User: The target is ribosome maturation factor RimP from Turneriella parva.

Target sequence: MNIAEITEQKVTECAKAALPPELALHKIAFFHTKGNTRIVIDLDKESDPHGSVNIRDCETYARALRDALDEMEKASGINLNYSLEVASAGAERELKSLAEVKRFSALPVNVTFVAETGKTLSEILKTEQIEGEYVTFNVADCKANRKKYTPKKLKSLPTHRVAWHDIKKIRLHLDV

Starting minibinder: GSWSKPPVIIPKEDGSRLRVYLSMADPSDRLARVELVNERGKIVREYVVNFTPAEARALRDLRARVNQ

Backbone model:
């Protein structure tokens, strides 16, 4: 394990430890460029029905993590040349579990999946039902689909029943 | 918090821009609030950045030139 991997592990531990009880770490990523490391963190607030974390929560967390990283630098003698970005997981987050699909079932989703035909499809869908490991989707009635399809075609599009393991990617769709 | 106004504007090649609000409490503070604004003027992302020391110096120098 090289120094960069050890450093990333230590930063990840600090990032988890800095979380207040109401927040969760949705994503942490490291981007190494030109002798700098950019640390990108997305936060989740599970009590919020839209998963929103406000900017004040992001500020408070960023300051706590900065202080923890400063302490780690002093203790180890390592000078981290980093920048830190902290954001809400956002309106177009990738959903990582069936629990999240259920949590956000009122919102349209962009789904890439293996259909019963064996073909991989990408569609903007609405979650109708979850049964065990299967999700039933209908085509979402939203601006993006009304632009892509005629009204007649839109009405004729099929329902999809998809196993979780056949979902390649599922992401909230922000229909603007 | 206490954020600078006006923000530093950083235009991007795709027509969007960053609005960077620097901390006013401590000139050595590298923390900023950032808004990503699309070409239509809508805020599409809002986040907090703790910049490298070099980046923070560059942003404060830019702000000083713009606010003359």
């Amino acid at each position: 394990m090289n120094i960069a991997e050890i450093t990333e592990q230590k930063v990840t531990e600090c990032a988890k430890a800095a979380l207040p009880p109401e927040l969760a770490l949705h994503k942490i990523a490291f981007f190494h460029t030109k002798g700098n490391t950019r640390i990108v963190i997305d936060l989740d607030k599970e009590s919020d029905p839209h998963g929103s974390v406000n900017i004040r929560d992001c500020e408070t967390y960023a300051r706590a993590l900065r202080d923890a990283l400063d302490e780690m630098e002093k203790a180890s003698g390592i000078n981290l040349n980093y920048s830190l970005e902290v954001a809400s997981a956002g309106a177009e987050r990738e959903l990582k579990s069936l629990a999240e699909v259920k949590r956000f079932s009122a919102l349209p989703v962009n789904v890439t999946f293996v259909a019963e035909t064996g073909k991989t499809l990408s569609e903007i869908l609405k979650t109708e039902q979850i049964e065990g490991e299967y999700v039933t989707f209908n085509v979402a009635d939203c601006k993006a689909n009304r632009k892509k399809y005629t009204p007649k075609k839109l009405k004729s599009l099929p329902t999809h029943r998809v196993a979780w393991h056949d979902i390649k990617k599922i992401r909230l769709h922000l229909d603007v | 918090g206490s954020w600078s106004k006006p923000p530093v504007i950083i235009p991007k090649e795709d027509g969007s821009r960053l609005r960077v609000y620097l901390s006013m409490a401590d000139p050595s503070d590298r923390l900023a609030r950032v808004e990503l604004v699309n070409e239509r003027g809508k805020i599409v992302r809002e986040y907090v950045v703790n910049f490298t020391p070099a980046e923070a110096r560059a942003l404060r120098d830019l702000r000083a030139r713009v606010n003359q």

Every structure here is predicted, and every binding outcome is computed from those structures rather than measured.

What does R17->S + N50->V do to the binder?

Model: It is predicted to strengthen binding, and becomes the template. Binder position 17 has no steady contact before or after. In the binder's fourth strand, V50 keeps asparagine's contact with target R66 and backbone hydrogen bond to target L84, and also nestles against L84. That nonpolar contact may explain the gain, though neither swap is tested alone.

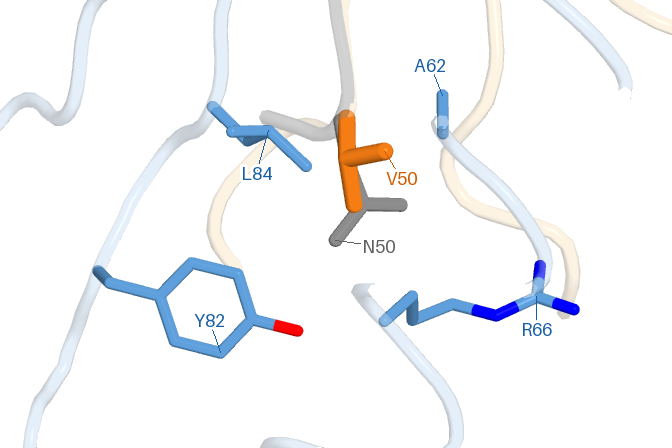
N50->V beside target A62, R66, Y82 and L84, with the old side chain gray, the new orange and target residues blue. Here and below, any dashes link polar atoms that lie close in one sampled model; only those that persist from model to model count as bonds in the text.

User: What about D29->W + E46->V?

Model: The mutant is predicted to be harmless but no better, so the template stays. Binder loop position 29 loses its salt bridges to target R63 and R66, but binder D26 and S28 engage R66, perhaps compensating. V46 meets target I55 as glutamate did.

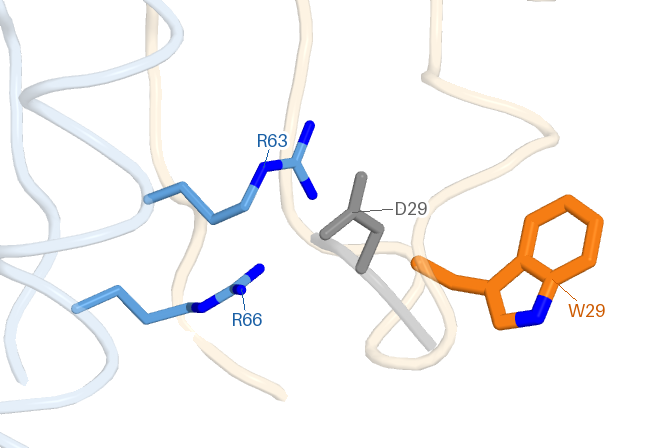
D29->W near target R63 and R66.

User: And L31->K + R45->H?

Model: This is expected to hurt badly, and no reliable bound arrangement emerges. In the template, third-strand L31 rests against target R63, while R45 forms a salt bridge with target E85. Lysine might repel R63, and mostly neutral histidine would probably forfeit the bridge.

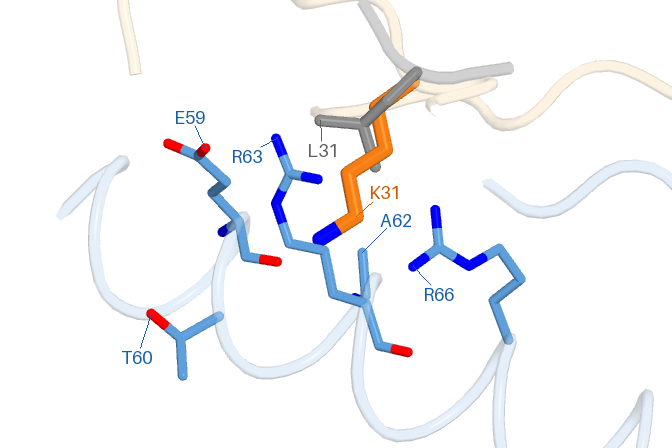
L31->K laid onto the template's pose, near target E59, A62, R63 and R66.

User: How does L31->F + E46->H fare?

Model: It is computed to be unfavorable. Binder F31 reaches beyond target R63 to E59 and A62, and H46 still meets target I55. However, hydrogen bonds from binder D29 and R30 to target R66 and Y82 disappear, so the ring may displace that loop.

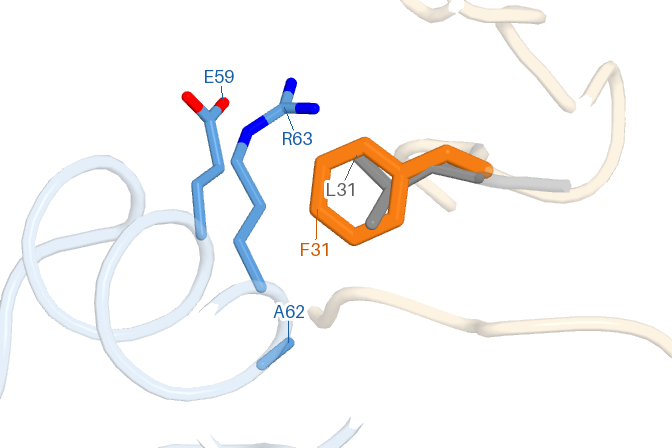
F31 from L31->F, with target E59, A62 and R63.

User: What happens with L31->G + Y47->E?

Model: Binding is predicted to weaken. Glycine gives up the contact with target R63. Binder Y47 lay across target E85 and A87; glutamate keeps A87 but puts a negative charge beside E85, and binder R45 loses its bridge there. Both missing bulk and repulsion could contribute.

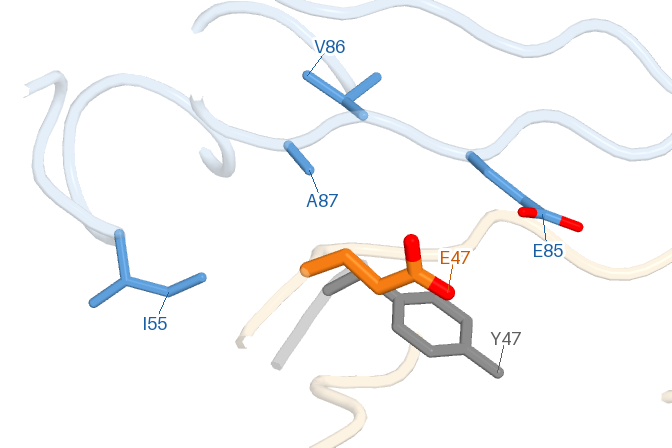
Y47->E near target I55, E85, V86 and A87.

User: And L31->A + T52->E?

Model: No real change is predicted, and the template stands. Binder A31 still touches target R63, suggesting a small nonpolar group can suffice. Loop residue 52, formerly against target Y82, now only grazes it and its neighbors, while binder V50 gains contact with target A62.

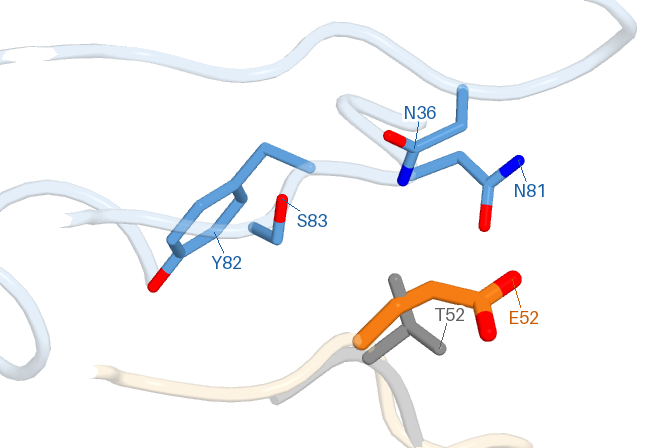
T52->E near target N36, N81, Y82 and S83.

User: What about V48->K + V50->Y?

Model: The pair is predicted to be very harmful, leaving no dependable model of the complex. In the template, V48 sits among target helix residues I55, C58, E59 and A62, and both valines pair their backbones with the target strand, at V86 and L84. Burying lysine there is probably costly, and tyrosine may add crowding.

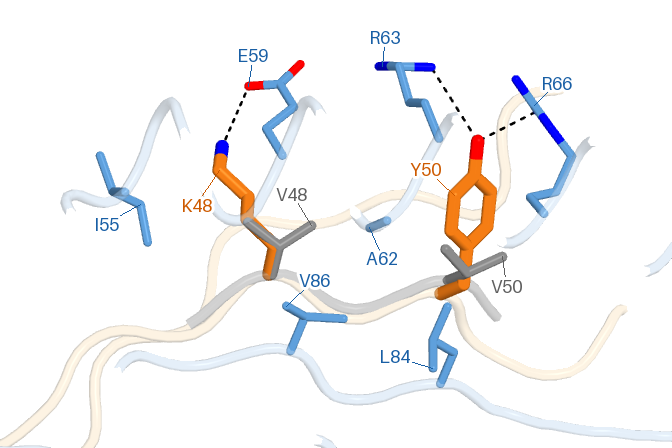
V48->K + V50->Y with target I55, A62, R66, L84 and V86.

User: How about R30->I + L31->R?

Model: That is computed to be strongly unfavorable. Isoleucine cannot make binder R30's hydrogen bond to target Y82, and binder R31 brings positive charge close to target R63, where repulsion is plausible. Binder V48 also loses touch with target A62.

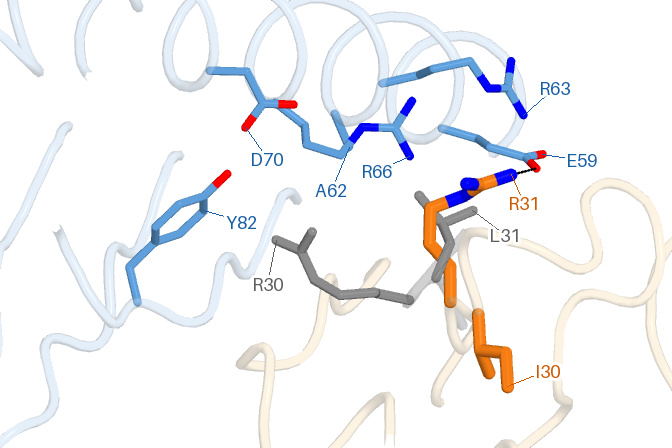
R30->I + L31->R near target R63, R66, D70 and Y82.

User: And E46->D + Y47->E?

Model: Predicted binding weakens sharply, with no trustworthy placement of the binder. Aspartate may be too short and polar to meet target I55 as E46 did, and binder E47 would again face target E85, likely repelling it.

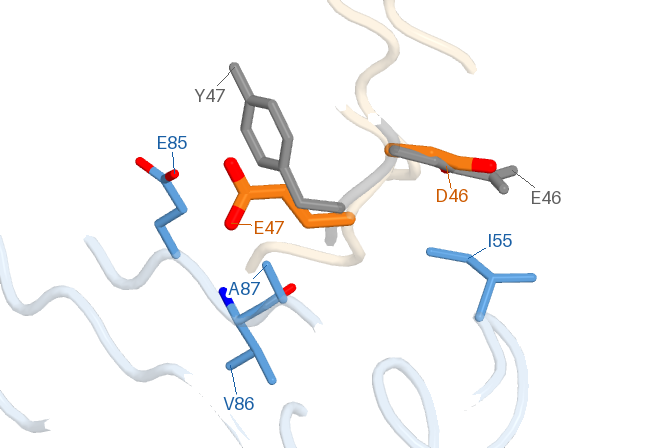
E46->D + Y47->E laid onto the template's pose, near target I55, E85 and A87.

User: What does W3->F + V48->I do?

Model: It is expected to help, and becomes the template, retaining S17 and V50. Binder F3, in the N-terminal loop, leans on target E59 as tryptophan did. I48 keeps valine's contacts with target I55, C58, E59 and A62 and its backbone bond to V86. Binder S23 gains a hydrogen bond to target R63. Isoleucine may fill its space better, but the swaps' contributions cannot be separated.

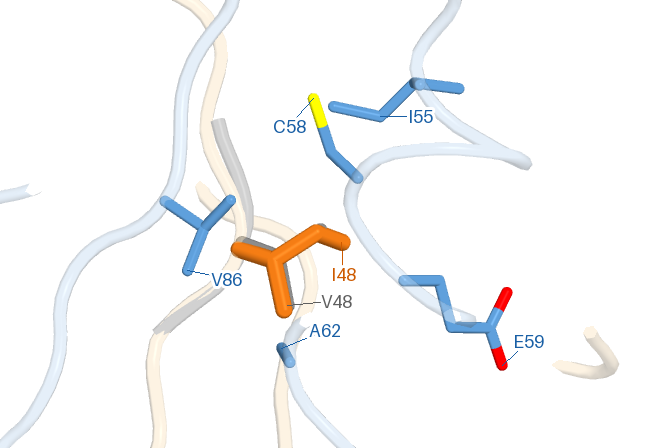
V48->I among target I55, C58, E59, A62 and V86.

User: What about R30->K + E46->P?

Model: A large loss of binding is predicted. In this template, R30 forms a salt bridge with target D70 and a hydrogen bond with Y82; lysine merely brushes Y82. P46 scarcely reaches target I55 and, lacking a backbone NH, may distort the binder's strand.

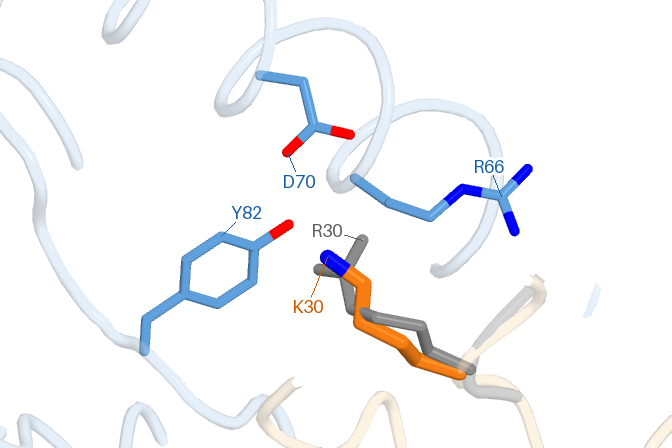
R30->K near target R66, D70 and Y82.

User: And D29->E + T52->I?

Model: This is computed to be neutral and is not kept. Binder E29 keeps the salt bridge to target R63 and replaces a hydrogen bond to R66 with another bridge. I52 adds target N36 to threonine's contacts with N81, Y82 and S83, without evident benefit.

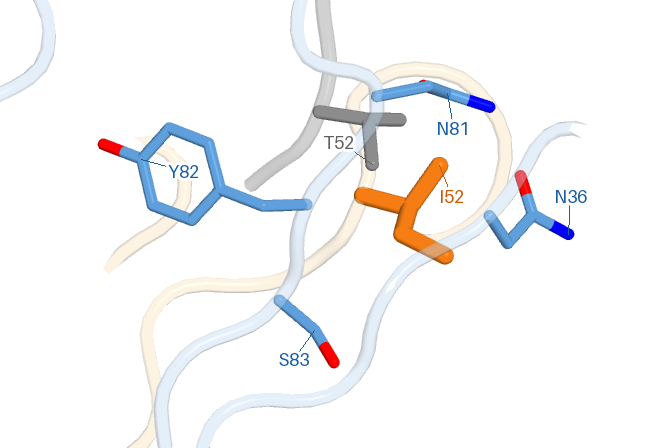
T52->I near target N36, N81, Y82 and S83.

User: How does F3->L + R30->S fare?

Model: It is expected to hurt. Binder L3 has no lasting contact with target E59, and binder G1 loses its backbone hydrogen bond there. S30 bonds to target R66 but abandons D70 and Y82, apparently a poor trade.

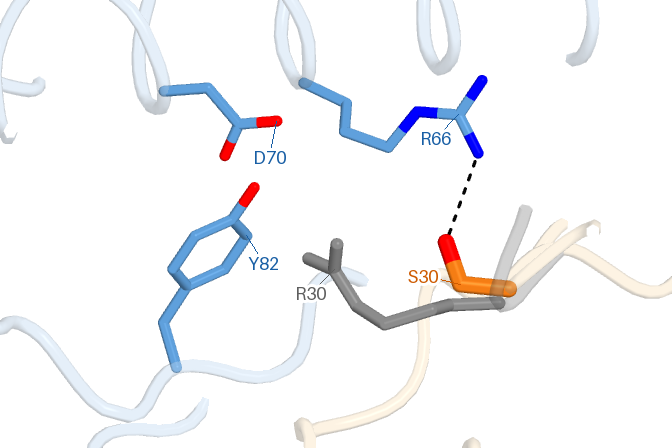
R30->S near target R66, D70 and Y82.

User: What happens with A25->T + V50->F?

Model: The mutant is predicted to be harmless, without displacing the template. Binder loop position 25 skims target R63 either way. F50 preserves valine's contacts with target R66 and L84, so a ring can fit. Binder D26 bridges to target R63 and R66 as D29 lets go.

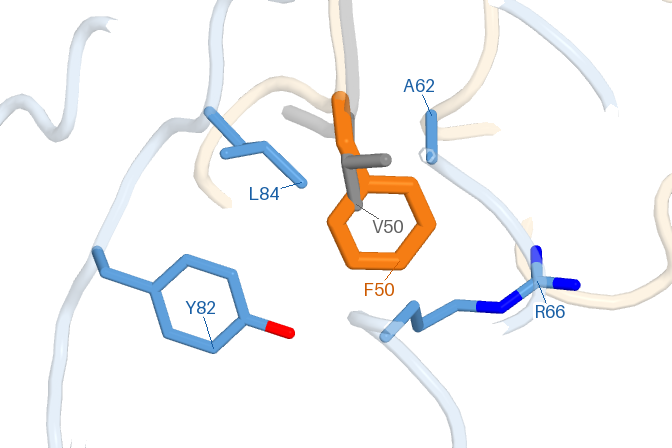
V50->F near target A62, R66, Y82 and L84.

User: And F3->N + R45->L?

Model: These swaps are predicted to weaken binding. Binder N3 loses the contact with target E59, as does G1. Binder R45 only grazed target E85 and A87 in this template, so although leucine loses that too, the missing ring seems the likelier cause.

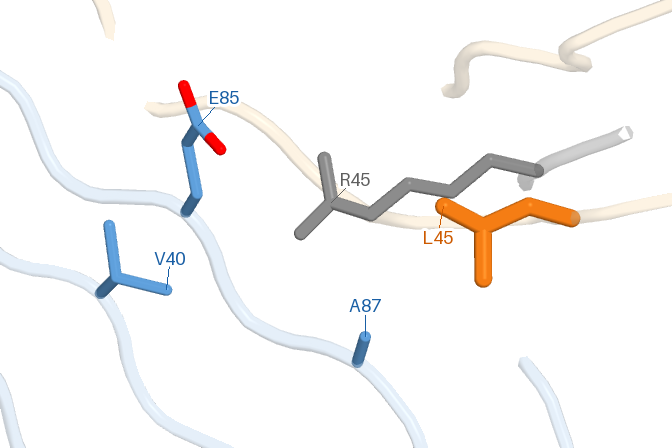
R45->L near target V40, E85 and A87.

User: What about R30->E + Y47->V?

Model: The result is computed to be unfavorable. Binder E30 loses target D70 and Y82, and its charge is ill suited to D70. The smaller V47 still touches target E85 but no longer A87.

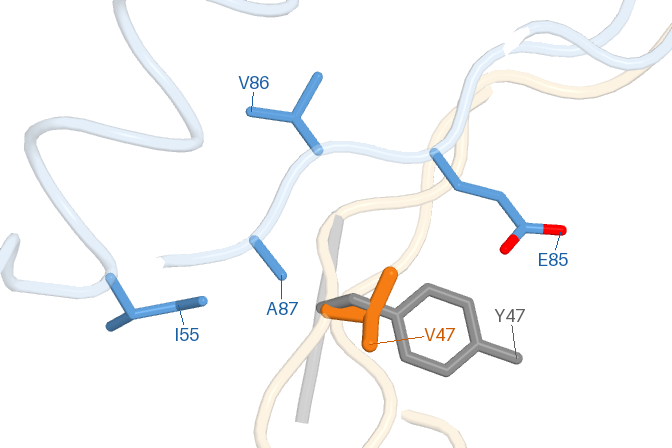
Y47->V near target I55, E85, V86 and A87.

User: And L31->N + E55->P?

Model: It is predicted to be very harmful. Binder N31 keeps contact with target R63 and adds a hydrogen bond to R66, but binder R30 now lies near the like-charged R66, and G1, S23 and D29 lose hydrogen bonds. Binder E55 only brushed target S83; proline loses that and may disturb the binder's helix, which contacts alone cannot establish.

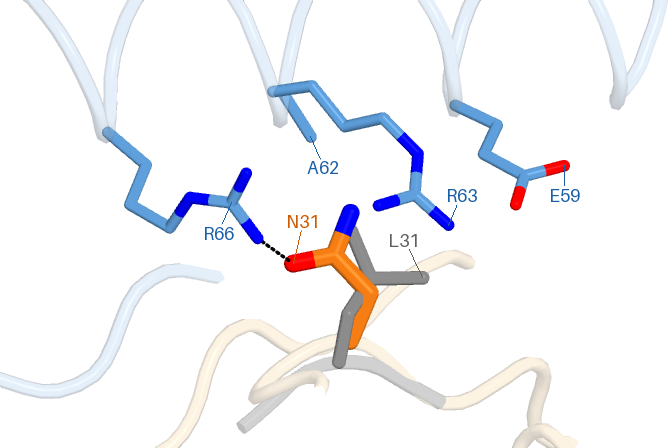
L31->N near target E59, A62, R63 and R66.

User: Which design comes out best, and what does this target want?

Model: The best carries W3->F + R17->S + V48->I + N50->V. It is predicted to bind far better than the start, with a confidently modelled interface.

Final sequence: GSFSKPPVIIPKEDGSSLRVYLSMADPSDRLARVELVNERGKIVREYIVVFTPAEARALRDLRARVNQ

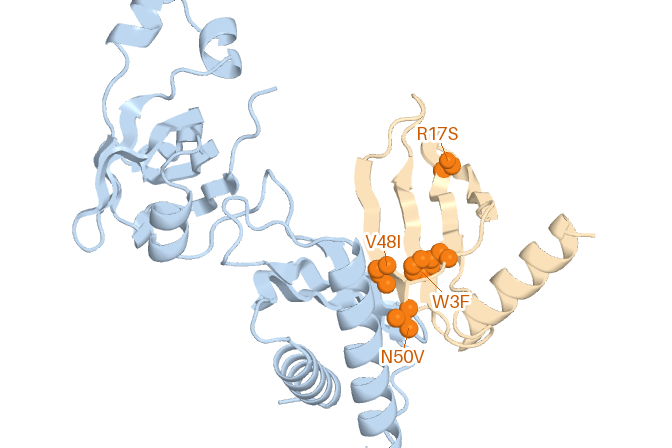
The final complex, with the target pale blue, the binder pale orange and side chains that differ from the start as orange spheres.

The predictions favor a binder strand that pairs with target L84 and V86 and turns nonpolar side chains toward the target helix: isoleucine at binder position 48, and valine or phenylalanine at 50. They also favor tyrosine at 47 over target E85 and A87, an aromatic at 3 against target E59, arginine at 30 for target D70 and Y82, and leucine or alanine at 31 against target R63. An acidic residue in the binder's 26 to 29 loop suits the target's arginines, though its exact place seems flexible, and position 52 tolerates varied side chains.

The predictions disfavor positive charge at binder 31 or 48, negative charge at 47, replacing R30, and proline at 46 or 55. Because all swaps come in pairs, these preferences for individual positions remain inferences.